User: The target is the dissimilatory siroheme-sulfite reductase gamma subunit-like protein from Desulfovibrionales.

Target sequence: MSVTPEALLAKVKEMYPEIAKYKLKADMRYDEAKKTWVLELVKNGHVLVTHIEAEDAEKCLGGVECVYLTHQVGQFIRVYCEGGDSCKV

Starting nanobody: QLQLVESGGGLVQAGGSLRLSCTASGFADRMGWFRQGPGKEREFVASINSDSRSIYYADSVKGRFTISRDNAKNTLYLQMNSLKSEDTAVYYCAAYKYPYDKGGEAEIYWGKGTRVTVSS

Modelled complex:
Amino acid sequence: MSVTPEALLAKVKEMYPEIAKYKLKADMRYDEAKKTWVLELVKNGHVLVTHIEAEDAEKCLGGVECVYLTHQVGQFIRVYCEGGDSCKV
Amino acid sequence: QLQLVESGGGLVQAGGSLRLSCTASGFADRMGWFRQGPGKEREFVASINSDSRSIYYADSVKGRFTISRDNAKNTLYLQMNSLKSEDTAVYYCAAYKYPYDKGGEAEIYWGKGTRVTVSS
């Protein structure tokens, strides 16, 4: 399966329905200089950036695992969005 | 050390328009505007990524404010239309530098601010 920004982003949104629930902006691009995928999550003034190695991106799309991605994204959502209210500014 | 200089603040009547500018001393992965009204906490207004494809507005300004950037000039803009007294604040330019290695929350650099006063 070829890795594309659209496929990776779709997988992330599938794993984290909270992205749509809390109206987070999500973007995925490939950084040619670092040879990694870059996920950007934005809510109000908060920005999470995470880098995904090409091998890990293939494993993630193949359904094997997205462990590193899951941890960072989940923690961002918990810290900024799951305090019982809408997301923090 | 990224330096940010805002300009374009001033006194304007309600319903009027104003355009803010912010010049950065270098590249920023994301830039944005925050504001702080009298006796209030600083609040997010808008942000825009490096290729202008990811734009985010606070609900209170959506439809009235437009953020843009000119990467050749390292300059950020905020077009403010239909201004209300509630928009009276010091407006701060913000620039986000993304972590280079493994990721994390982006570091934010701040300008000194430019004052906007909206009179009735």

Model: All structures and outcomes here are predictions, not measurements, and real binding may differ.

User: Numbering each chain sequentially, what does I55D/A106W do in the binder?

Model: It is predicted to weaken binding. I55, in CDR2, only grazes target K25, while A106, in CDR3, rests against target V47 and pairs with its backbone. The mutant has no reliable placement. Tryptophan may crowd that pairing, but either mutation could be responsible. The starting design remains the baseline.

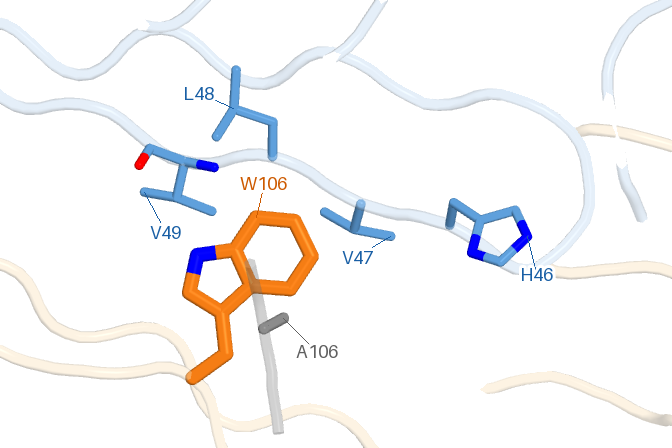
A106W overlaid on the earlier pose, with the old side chain gray, the new one orange and target H46, V47, L48 and V49 blue. These views use one predicted model apiece and draw its polar contacts as dashes; some don't hold up in repeat predictions, and the text doesn't count them.

User: What about G103S?

Model: Predicted affinity is about the same, so the baseline stands. Glycine makes only glancing contacts, whereas serine lies against target T50 and hydrogen-bonds to target Y68. A backbone bond to target H51 also passes from binder P99 to K102. New contacts need not bring a net benefit.

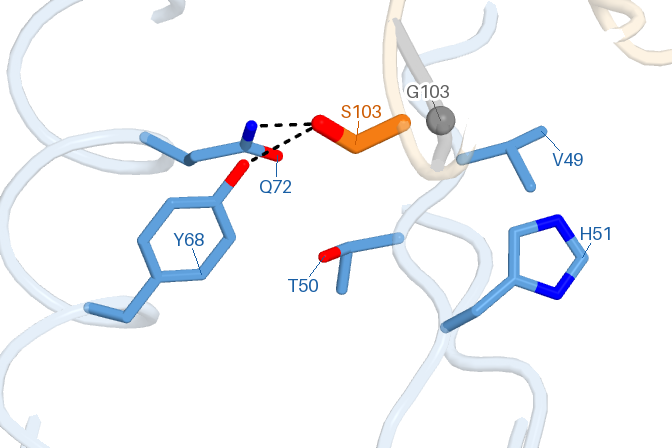
G103S beside target V49, T50, H51, Y68 and Q72.

User: And Y96L/G104I?

Model: This gives a large predicted loss, with no dependable pose. In the baseline, Y96 touches target G45 and V47 and hydrogen-bonds to the G45 backbone, while G104 pairs backbones with target V49. Leucine lacks the hydroxyl, and branched isoleucine may not fit against the target strand, though their effects cannot be separated.

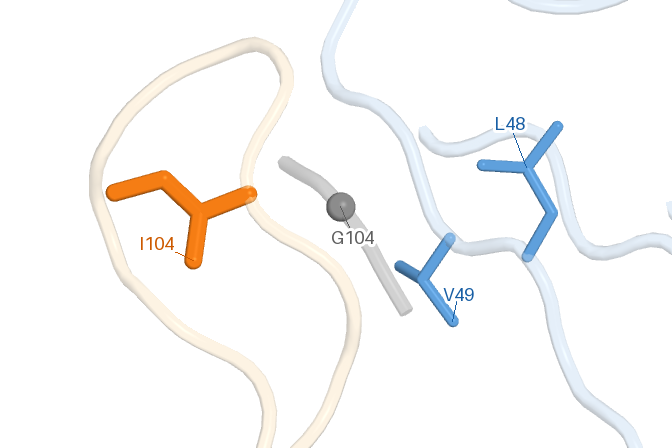
G104I beside target L48 and V49.

User: How does Y96W/A106W fare?

Model: Predicted affinity is far lower, and the binding arrangement is uncertain. Both original residues sit against target V47, so two tryptophans may be too much bulk where the backbones meet.

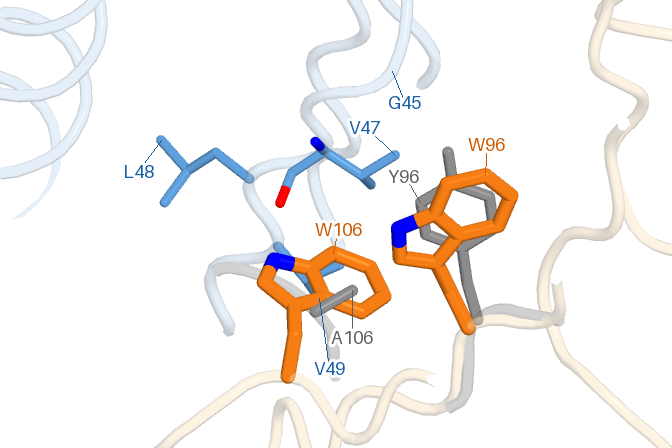
Y96W/A106W overlaid on the earlier pose, near target G45, V47, L48 and V49.

User: What happens with S54A/K102R?

Model: The pair is expected to enhance affinity and becomes the baseline. Both old residues only skim the target. Now A54 rests on target D27 and R102 pairs backbones with target H51, as binder P99 gives up its bond there. Extending the backbone pairing along the target strand may help, although neither mutation can be credited alone.

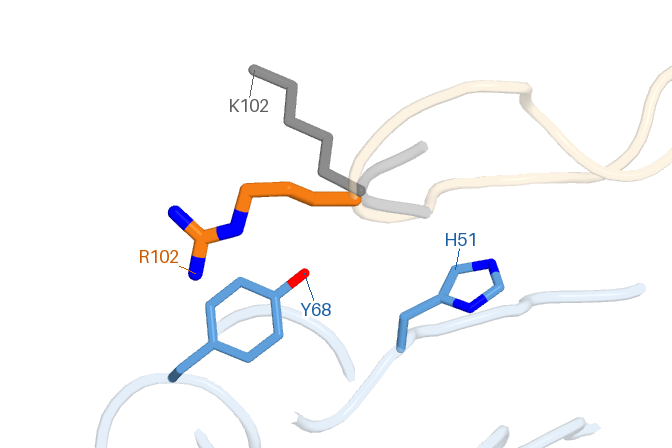
K102R beside target H51 and Y68.

User: What does D101E do on that baseline?

Model: It brings a predicted loss and is set aside. Either acid hardly reaches target H51. Elsewhere, binder R30 loses its packing against target E40, while binder Y98 and P99 regain contacts. These mixed shifts do not clearly explain the result.

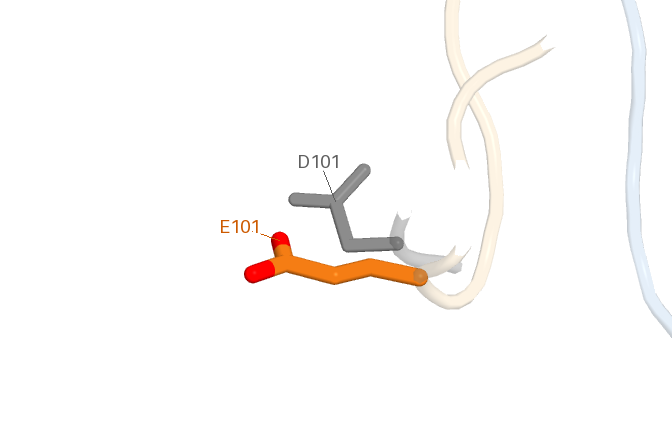
D101E, with no target residue near enough to draw.

User: And R30Q?

Model: This is expected to reduce affinity sharply. R30, in CDR1, lies against target E40 and forms a salt bridge with it; the glutamine mutant cannot be placed reliably. Glutamine is shorter and neutral, which suggests that the charge pair is an important anchor.

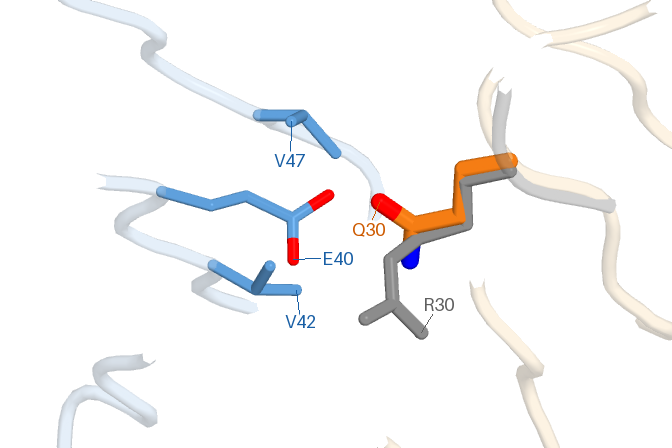
R30Q overlaid on the earlier pose, near target E40, V42 and V47.

User: What about D101E/G103S together?

Model: The combination is predicted to strengthen binding, and both mutations join the baseline. E101 still only brushes target H51. Unlike glycine, S103 fits against target T50 and Q72 and hydrogen-bonds to T50 and the target V49 backbone, plausibly a good setting for a small hydroxyl. Yet G103S was neutral in the starting design and D101E alone was unfavorable, so the benefit appears to depend on the surrounding loop.

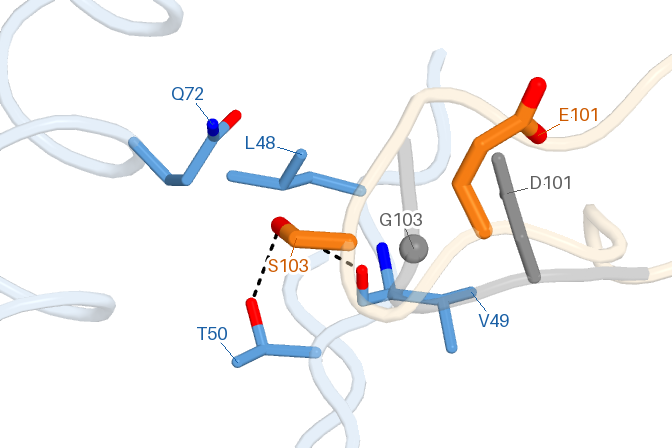
D101E/G103S with target L48, V49, T50 and Q72.

User: How does R30H/G104E compare?

Model: Predicted affinity is much lower, and no trustworthy pose emerges. Histidine is short and mostly uncharged, so it probably cannot replace the salt bridge to target E40. Glutamate also adds bulk and charge where glycine pairs with target V49. Either could contribute.

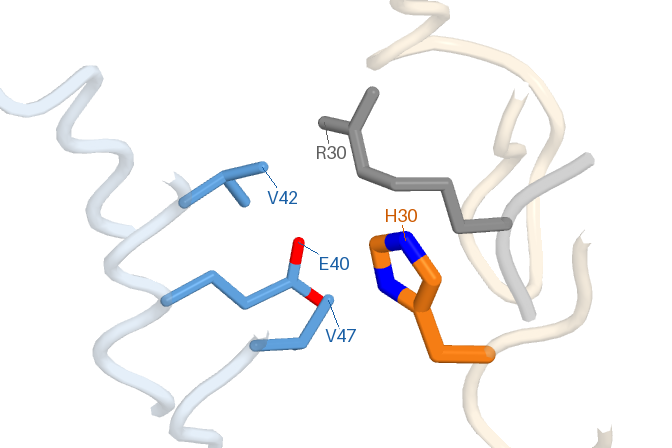
R30H beside target E40, V42 and V47.

User: What is the effect of Y98E/S103A?

Model: It is predicted to weaken binding greatly. Y98 hydrogen-bonds to target E40 and leans on target V49. Glutamate gains a salt bridge to target K34 and a bond to target H51, but loses E40 and approaches the negative charge of target D31. A103 still touches target T50 without serine's hydrogen bonds. The new interactions apparently cannot make up for these costs.

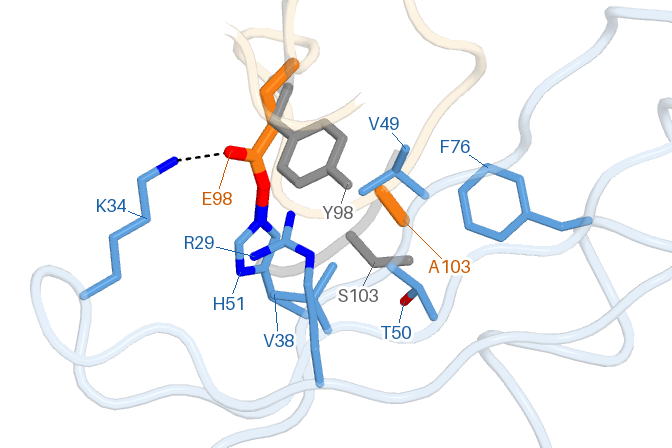
Y98E/S103A with target residues including K34, V49, T50 and H51.

User: And R102I?

Model: The result is a predicted loss. Isoleucine preserves the backbone pairing with target H51 but gives up arginine's salt bridge to target D56. Binder K62 also comes near the like-charged target K25. Position 102 seems to contribute through its side chain as well as its backbone.

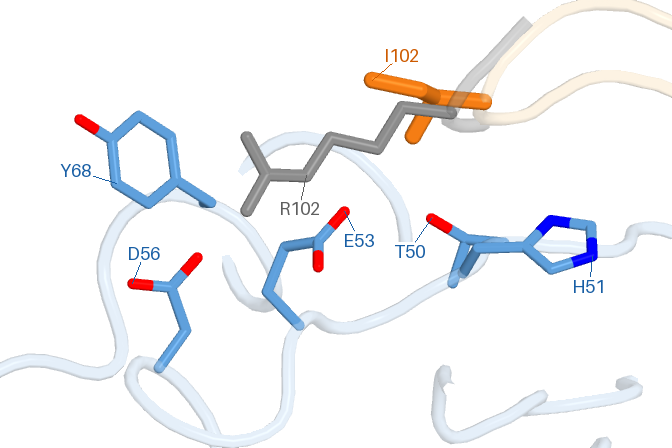
R102I beside target T50, H51, E53, D56 and Y68.

User: What does P99S do?

Model: It is expected to reduce affinity substantially. Proline presses against target V49, whereas serine makes a backbone bond to target H51, and binder R102 loses its own pairing with that residue. The rigid proline ring may hold CDR3 in a shape that suits the target strand.

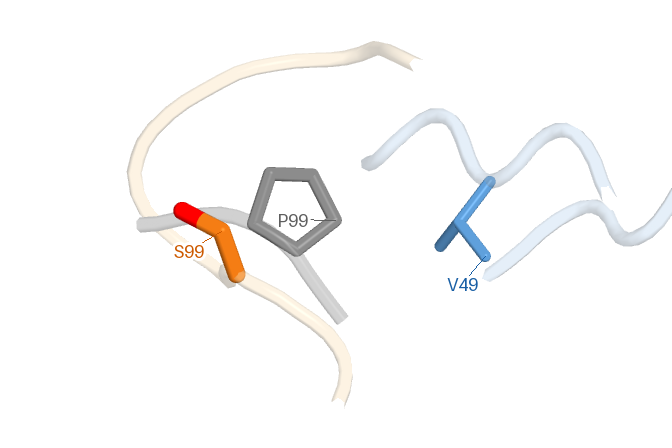
P99S beside target V49.

User: How about Y98L?

Model: A large loss is predicted. Leucine keeps the contact with target V49 but loses both the packing and the hydrogen bond with target E40. Hydrophobic contact alone therefore seems insufficient. Both replacements for Y98 so far lose E40, pointing to tyrosine's reach and hydroxyl.

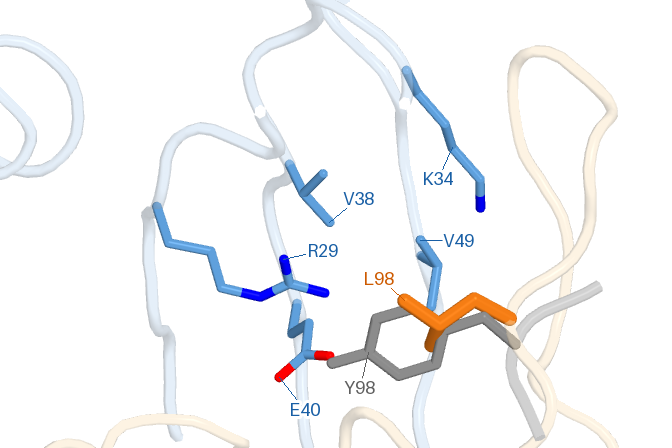
Y98L among target R29, K34, V38, E40 and V49.

User: And Y100S?

Model: Predicted affinity is higher, making this the new baseline. Neither residue has a lasting target contact, so the effect is probably indirect, through the shape of the loop. The backbone of binder S103 gains a bond to target Y80, while binder E105 leaves Y80 and settles against target H46 and L48.

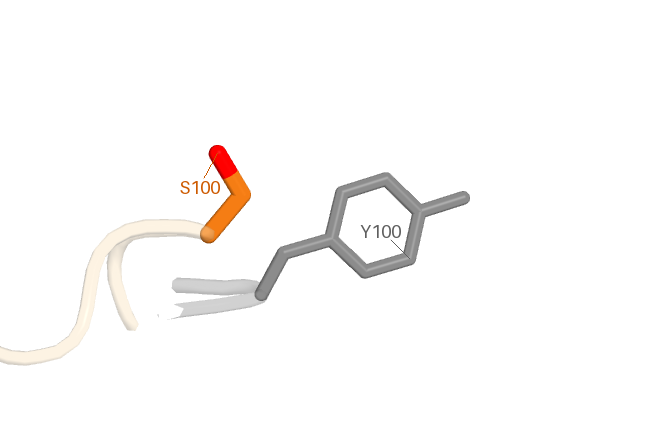
Y100S, with no target residue near enough to draw.

User: What comes of Y56R/G104S?

Model: This design is predicted to weaken binding severely and has no reliable placement. Y56, beside CDR2, lies against target K25 and V42, where arginine might be repelled by the lysine. Serine might disturb the pairing of G104 with target V49. Every G104 replacement so far fares badly, but always alongside another mutation.

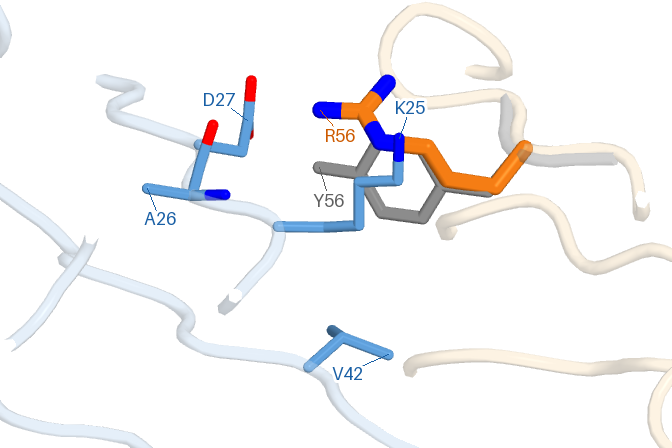
Y56R overlaid on the earlier pose, near target K25, A26, D27 and V42.

User: What about Y56W/R102N?

Model: Predicted affinity is lower. Tryptophan keeps tyrosine's contacts and adds target A26 and D27. Asparagine retains the pairing with target H51 but loses the salt bridge to target E53 and the bond to target Q72 that arginine makes in this baseline. Those losses may outweigh the broader packing, although tryptophan could carry its own cost.

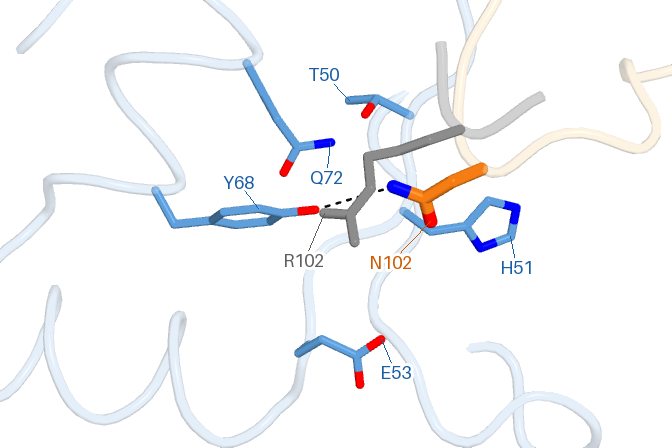
R102N beside target T50, H51, E53, Y68 and Q72.

User: How does R30Y/Y96F do?

Model: It gives a steep predicted loss, leaving the pose unresolved. R30Y removes the charge that pairs with target E40, and Y96F removes the hydroxyl that bonds to the target G45 backbone. Given R30Q, the missing charge could be enough, so the hydroxyl's importance remains open.

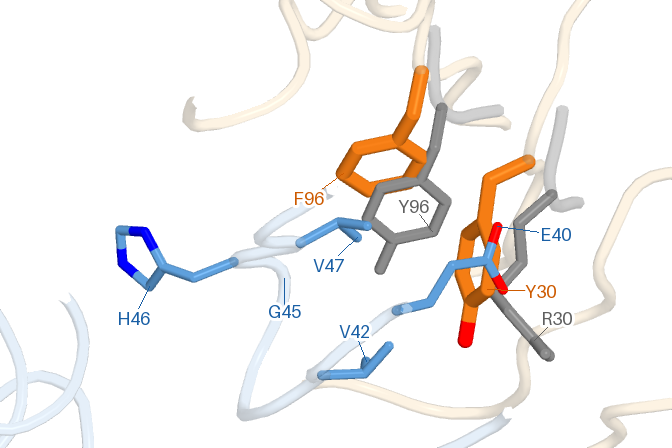
R30Y/Y96F with target E40, V42, G45, H46 and V47.

User: And Y56H/R102S?

Model: The pair is expected to reduce affinity. Histidine stays against target K25 and bonds to target D27, but leaves target V42. Serine keeps only the backbone pairing with target H51, losing target E53 and Q72. A new salt bridge from binder R30 to target D27 apparently does not compensate, and neither mutation's share is clear.

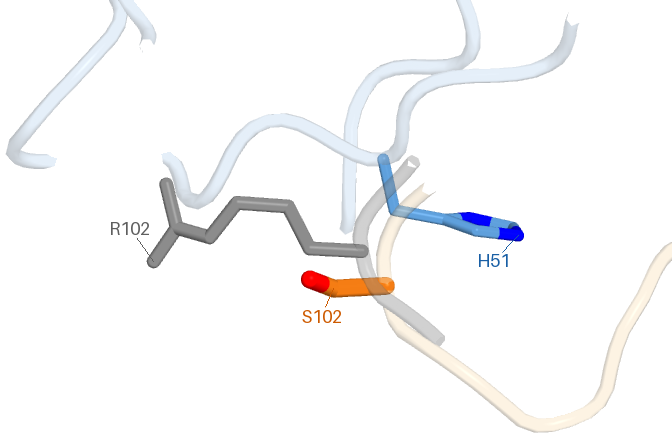
R102S beside target H51, with the old binder overlaid on the new pose.

User: Which design is best overall?

Model: The one carrying S54A/Y100S/D101E/K102R/G103S. Its predicted affinity is far higher than the starting design's, with moderate confidence in the modelled interface.

Final sequence: QLQLVESGGGLVQAGGSLRLSCTASGFADRMGWFRQGPGKEREFVASINSDSRAIYYADSVKGRFTISRDNAKNTLYLQMNSLKSEDTAVYYCAAYKYPSERSGEAEIYWGKGTRVTVSS

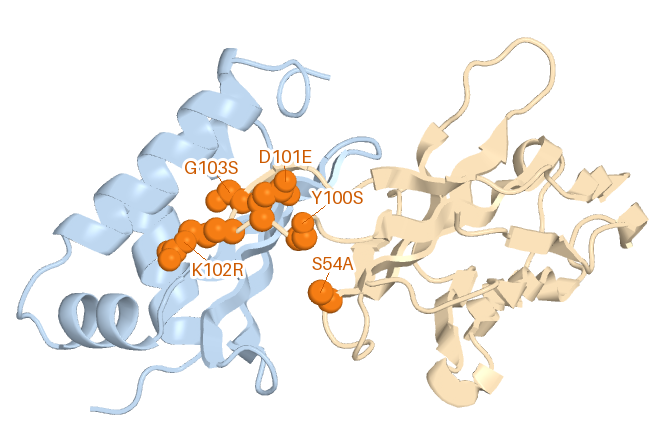
The final complex, with the target pale blue, the binder pale orange and the side chains that differ from the start as orange spheres.

User: What does this target want from a binder?

Model: The predictions favor a CDR3 running along the target strand, with binder positions 102, 104 and 106 pairing backbones with target H51, V49 and V47. They also favor holding target E40 with both a positive arginine at binder position 30 and a hydrogen-bonding tyrosine at 98. Binder Y96 and F34 cover target G45, while binder Y56 lays an aromatic ring against target K25 and V42.

Within the binder loop, the preferred residues are rigid proline at 99, small serine at 100, long, positive arginine at 102 near the target's acids, and serine at 103 against target T50, accompanied by E101. The predictions argue against removing the charge at 30, the tyrosine at 98 or the proline at 99. Keeping G104 and A106 small also looks prudent, though that evidence comes only from paired mutations.